Side-chain swaps in a nanobody against an AsnC/Lrp protein

The target was the transcription regulator AsnC/Lrp ligand binding domain-containing protein from Legionellaceae.

Target sequence: MADWNSVVFLKTKGSWTDTDKVSKWPGVKQIWSTSGDWDWCIKLDKEHSTPEKTEEFVAKLRQADWVSNTESNWWREVYSK

Starting nanobody, numbered sequentially rather than by an antibody scheme: QVQLQESGGGSVQAGGSLRLSCVASGSISSKYFMDWYRQAPGKQRELVAGILSSGRTYYGDFVKGRFTISRDNAKNTVYLQMDSLKPEDTAVYYCAADLYLPSGRLRRYWGHGTQVTVSS

Computed backbone of the complex, before any changes:
């Protein structure tokens, strides 16, 4: 898992989000807006992509009033230009 | 295959207590992450409590002080002790578990739900 990043998808309860504050949380590398079944996708840095740190991050998200659901995945970059 | 089975729901008077159980069966990973959610009619599902693989617990804001989550790893069972129940706690309570697949990915499984009814 050393070359993998944890990626957390989340669904919001409404149009209100607090992405400016979430971007400052330890380990947040990138935040993406999505157009599918999820609203946001958060990529954690390598240091925070351990199972333990991912679980803590997910728990913090799930306690936020504006978050309705989350799903965790792992991404490994195979190609980029 | 993984299945989650809730039990312990029912009807109680306000101020009463209930203890919910969730038993996980099948191919359970050595690490896992479990939550309780609830959903009242006409409302969105909301977090009640969770317990991480490490044993660390967390709660929804409305719960603080009244409910306690705990786990028995030998039985693959998570409990929700619910004290000082209020009519507002009336809902279907769902167990969820995030299990590690062999690839290391987390996959979420949901229980069927158990009804809790609190009458005044």

Every structure and binding effect here was predicted by computation, not measured.

The first mutant, S53Y, replaced a serine in the nanobody's CDR2 that hydrogen-bonded to target Glu55 through both backbone and side chain. It scored far below the starting sequence, which remained the working design. The model could not place it reliably on the target, perhaps because a bulky ring did not fit where the serine had been.

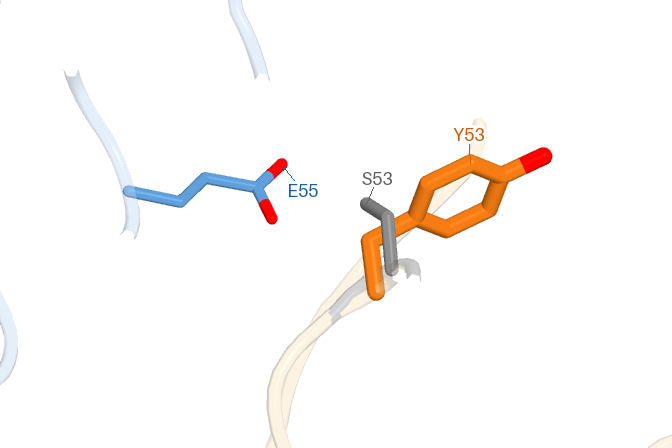
S53Y beside target Glu55, with the old side chain in gray, the new one in orange and the target in blue. The close-ups each come from a single predicted structure, whose polar contacts are dashed; only those that persist from model to model count as bonds in the text.

R108K changed a CDR3 arginine that sat near another positive charge, target Arg62. Predicted affinity was higher, and this became the working design. Lys108 was still close to Arg62 but added a hydrogen bond to target Asn69, while nanobody Arg45 gained one to the backbone of target Ser68. Since the like charges remained neighbors, these bonds were the likelier source of the gain.

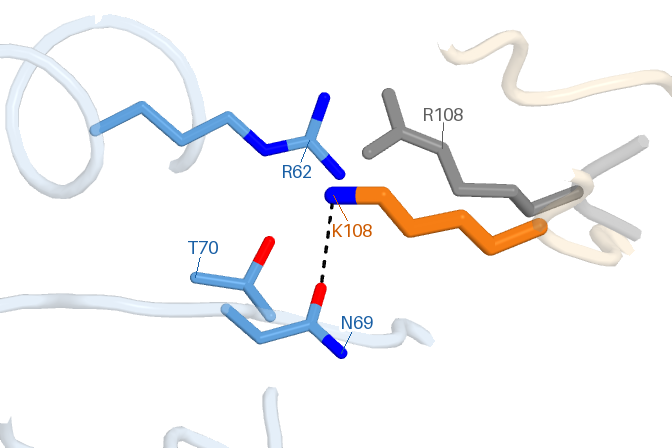
R108K with target Arg62, Asn69 and Thr70.

K108Q put a neutral amide in place of that lysine, with its bond to target Asn69 and its charge near Arg62. The mutant was predicted to bind more weakly. Gln108 only grazed the target, and nanobody Arg45 and Tyr59 lost hydrogen bonds to target Ser68 and Gln63. Removing the repulsion apparently did not make up for the lost bonds.

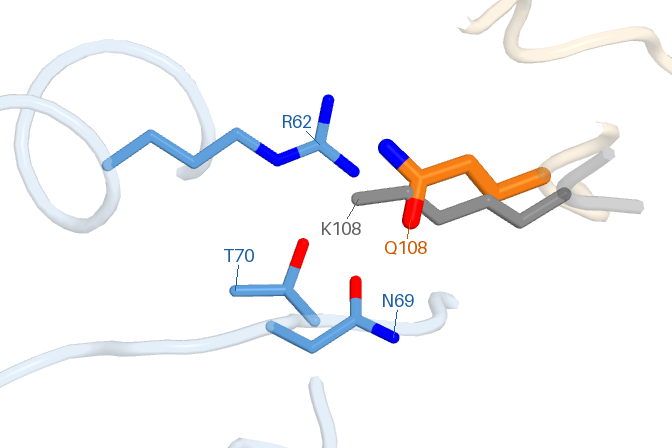
K108Q with target Arg62, Asn69 and Thr70.

In CDR1, F33T replaced a phenylalanine that rested against target Glu55 and Val58. It scored below the working design. Thr33 hydrogen-bonded to Glu55, but the packing was gone, as were bonds from nanobody Arg45 and Tyr59. This patch of target helix seemed to prefer a nonpolar cover.

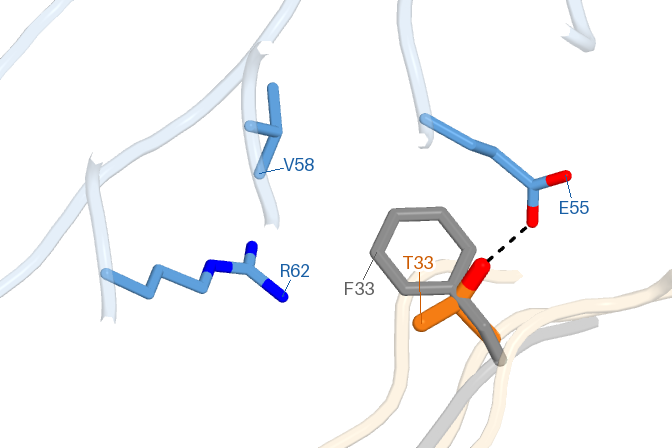
F33T near target Glu55, Val58 and Arg62.

Y100L swapped out a CDR3 tyrosine that lay against target Pro51 and hydrogen-bonded to Glu55. By the model, the mutant was far less likely to bind, and no dependable complex emerged. Leucine has neither the flat ring nor the hydroxyl, and either loss could have mattered.

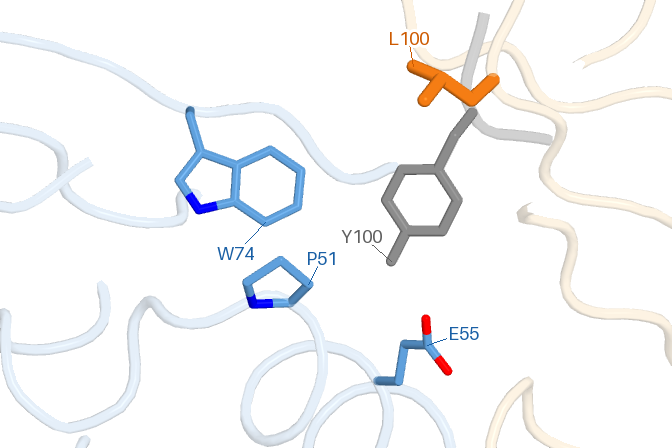
Y100L laid onto the earlier design's pose, with target Pro51, Glu55 and Trp74.

F33I returned to the phenylalanine covering target Glu55 and Val58. This swap was predicted to be advantageous and joined R108K in the working design. Ile33 packed against both residues. Isoleucine and threonine both branch close to the backbone, so their opposite results suggested a need for enough nonpolar surface. The contacts did not explain why isoleucine outdid phenylalanine.

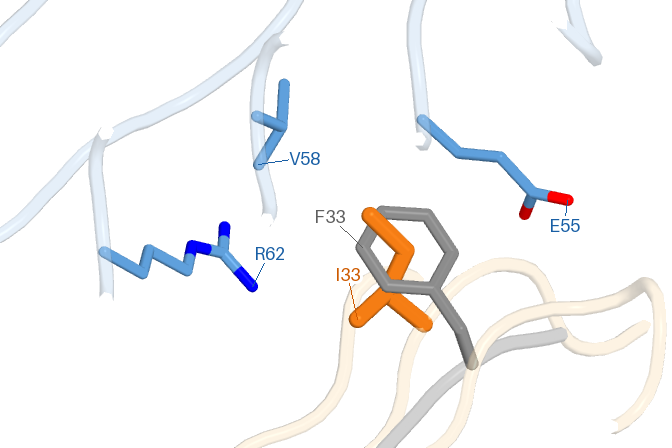
F33I near target Glu55, Val58 and Arg62.

K108T shortened the CDR3 lysine, which, still near target Arg62, now hydrogen-bonded to Asn69 and the Thr70 backbone and leaned on Glu71. Predicted affinity was lower. Thr108 made no lasting contact, probably because it was too short to reach that target strand.

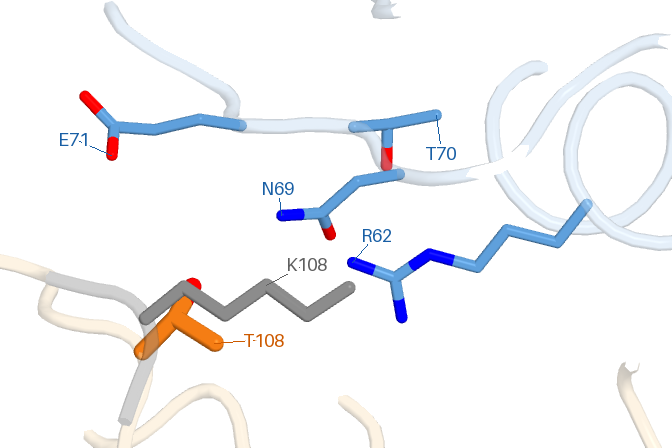
K108T with target Arg62, Asn69, Thr70 and Glu71.

K108Q was then tried with Ile33 in place, replacing the same lysine along target Asn69, Thr70 and Glu71. It scored about level with the working design, which kept lysine. This time Gln108 hydrogen-bonded to Asn69, although nanobody Leu106 lost contact with target Ser72. That bond may explain why a swap previously predicted to be damaging was now tolerated.

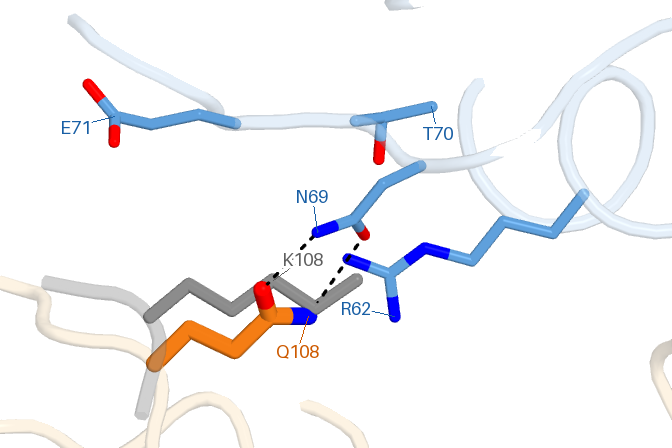
K108Q with target Arg62, Asn69, Thr70 and Glu71.

D98N altered the CDR3 aspartate that formed a salt bridge with target Arg62. The swap was predicted to be severely damaging, and the model found no convincing way to dock the nanobody. Asparagine has nearly the shape of aspartate, which pointed to the negative charge as the important feature.

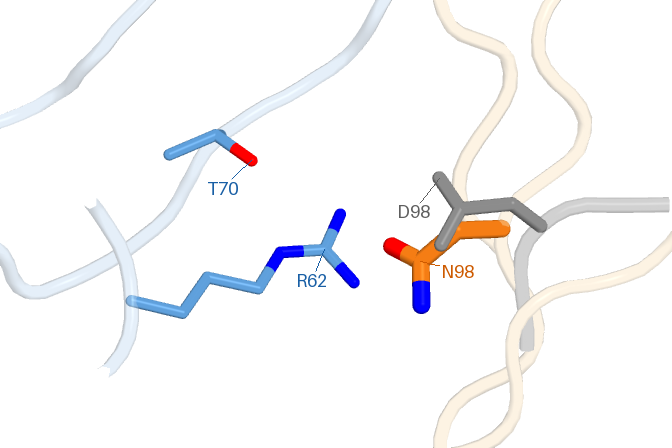
D98N laid onto the earlier design's pose, with target Arg62 and Thr70.

Y58Q replaced a CDR2 tyrosine lying across target Ala59 and Gln63. Predicted affinity was much lower, and the mutant's placement was uncertain. A flexible, polar glutamine probably could not supply the broad surface that the ring had laid against the helix.

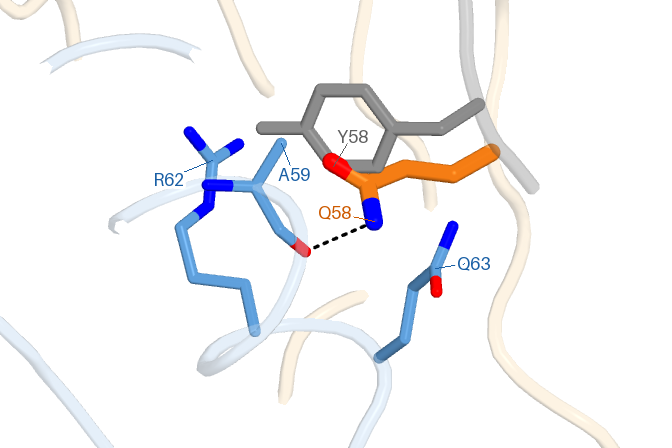
Y58Q near target Ala59, Arg62 and Gln63.

Y32L changed a CDR1 tyrosine that touched target Pro51, Glu55 and Trp74 and hydrogen-bonded to the backbone of the first two. The mutant was less likely to bind, by the model. Leu32 retained only the packing against Glu55, suggesting that a nonpolar side chain could not stand in for tyrosine's reach and hydroxyl.

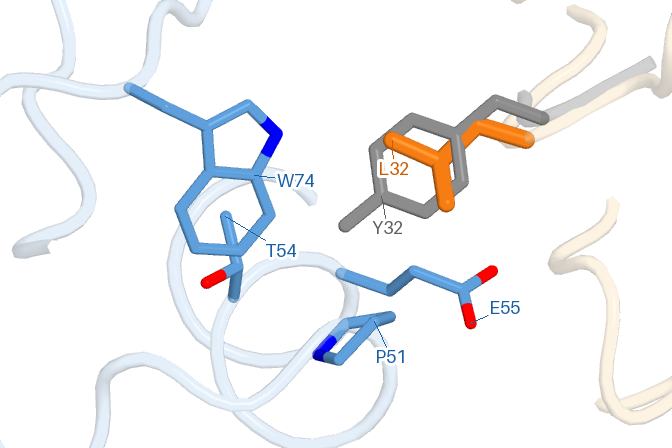
Y32L with target Pro51, Thr54, Glu55 and Trp74.

D98Q revisited the aspartate paired with target Arg62. It scored far below the working design and gave no trustworthy binding arrangement. The longer amide failed as asparagine had, consistent with a need for charge.

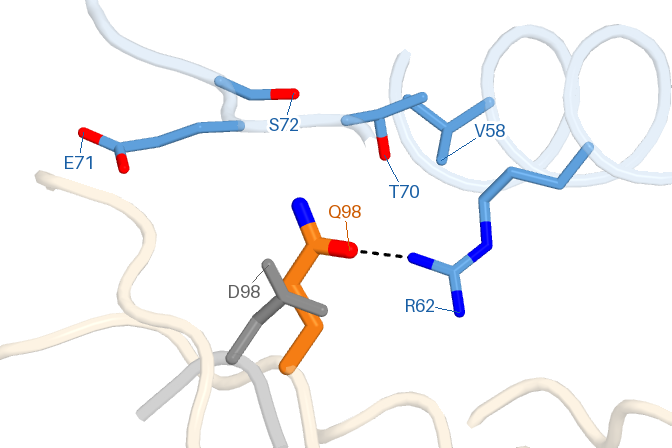
D98Q with target Val58, Arg62, Thr70, Glu71 and Ser72.

S53L put leucine where the CDR2 serine hydrogen-bonded to target Glu55. This mutant was predicted to bind far more weakly, and its position on the target was unresolved. Like tyrosine, leucine added bulk and removed a hydroxyl held close to the backbone, so crowding, a lost bond or both may have been responsible.

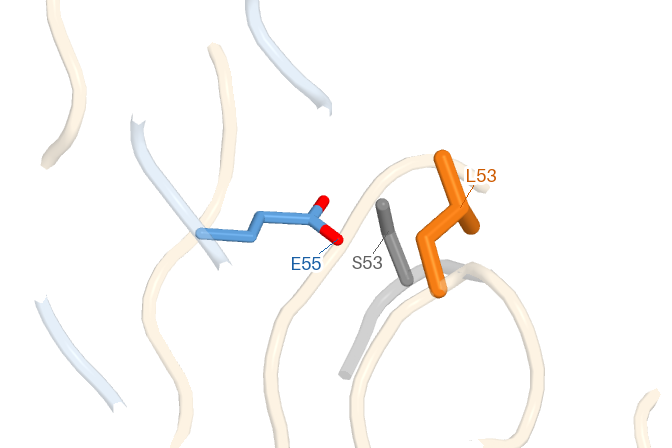
S53L beside target Glu55.

K31V replaced a CDR1 lysine that had formed a salt bridge with target Glu52 in the starting model but had no consistent partner in the working design. The mutant scored above the working design and took its place. Val31 had no consistent target contact either, though nanobody Tyr100 gained a hydrogen bond to target Trp74. The effect may have been indirect, through the shape of the loops, but the contacts left the cause open.

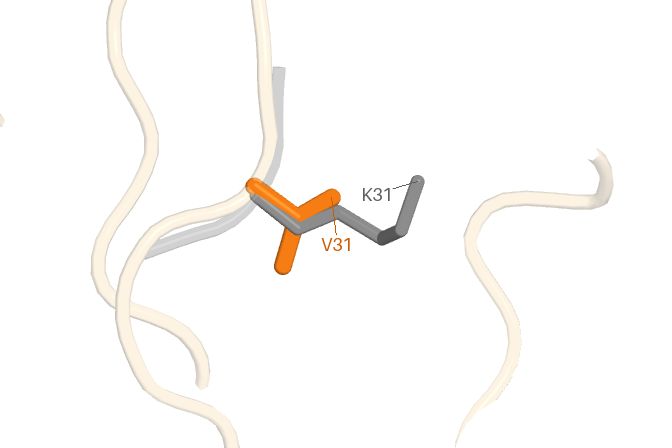
K31V, with no target residue close enough to be drawn.

Y32K exchanged the tyrosine that still packed against target Pro51 and Glu55 and bonded to their backbone. Predicted affinity was lower. Lys32 merely rested on Glu55, with no salt bridge. Nanobody Leu52 also lost contact with target Ala59, and nanobody Ser54 its backbone bond to Glu55. As with leucine, losing the tyrosine's hold on the helix was the likely cost.

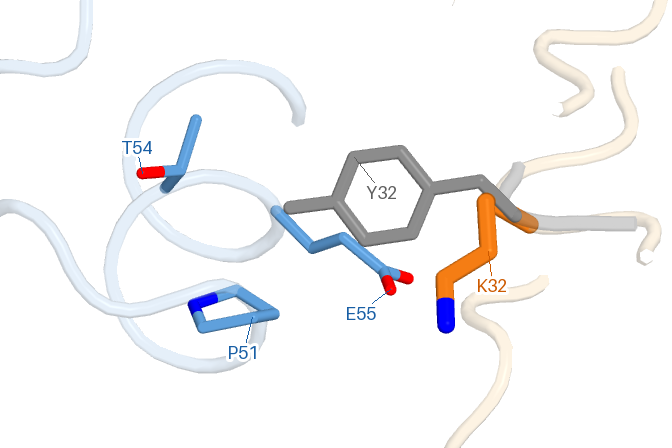
Y32K near target Pro51, Thr54 and Glu55.

L106V trimmed a CDR3 leucine that touched target Ser72 and Trp74. The swap was predicted to be tolerated, with no clear gain, and was not kept. Val106 touched only Trp74, and nanobody Tyr100 lost its bond to that residue. Meanwhile, nanobody Tyr32 gained packing against Trp74, and Lys108 a backbone hydrogen bond to target Glu71. The gains and losses plausibly canceled.

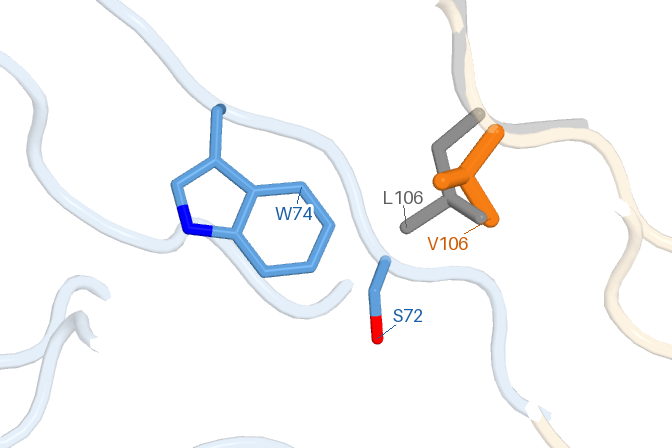
L106V with target Ser72 and Trp74.

D98P put proline in place of the aspartate bridging to target Arg62. By the model, binding was far less likely, with no credible complex. Proline may have distorted the loop, but the loss of charge it shared with both amides was the simpler explanation.

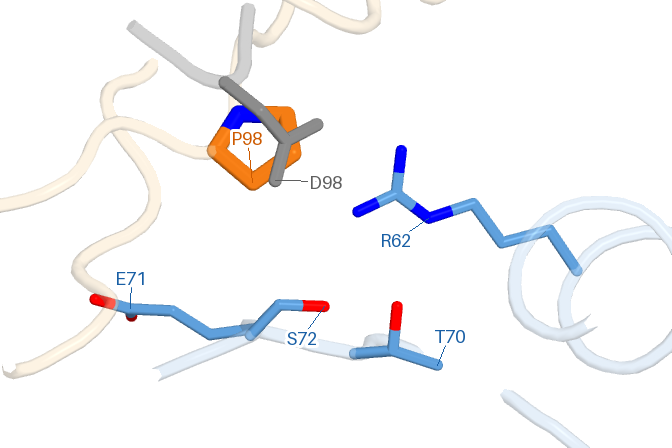
D98P laid onto the earlier design's pose, with target Arg62, Thr70, Glu71 and Ser72.

The best design overall was K31V/F33I/R108K. It scored far above the starting nanobody, and its interface was modeled with confidence.

Final sequence: QVQLQESGGGSVQAGGSLRLSCVASGSISSVYIMDWYRQAPGKQRELVAGILSSGRTYYGDFVKGRFTISRDNAKNTVYLQMDSLKPEDTAVYYCAADLYLPSGRLRKYWGHGTQVTVSS

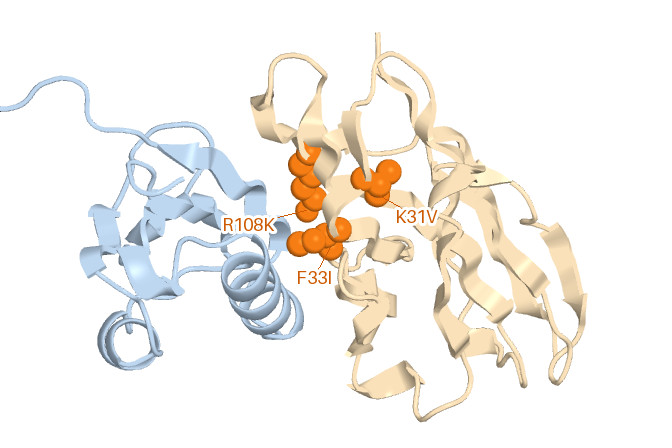
The final complex, with the target in pale blue, the nanobody in pale orange and the side chains of K31V/F33I/R108K as orange spheres.

Against the target's helical face, the predictions favored a negative charge at nanobody position 98 to meet target Arg62, a small hydrogen-bonding serine at 53 for Glu55, and a tyrosine at 58 over Ala59 and Gln63. They also favored tyrosine at 100, which ended up bonded to target Trp74. Every swap tried at these positions was predicted to be severely damaging. In CDR1, they preferred Tyr32 for reaching the helix backbone and a nonpolar residue at 33, with isoleucine the best of those tried. Nanobody Asp35 and Arg56 formed salt bridges with target Arg62 and Glu56, but their importance went untested.

Along the target's strand, the predictions favored a long side chain at nanobody position 108 that could hydrogen-bond to target Asn69, which lysine did most consistently. Position 106 accepted leucine or valine, and 31 did better with valine than lysine despite lacking a steady contact. The changes to avoid, by the model, were neutralizing 98, adding bulk at 53, giving up the tyrosines at 32, 58 and 100, and placing a short, polar threonine at 33 or 108.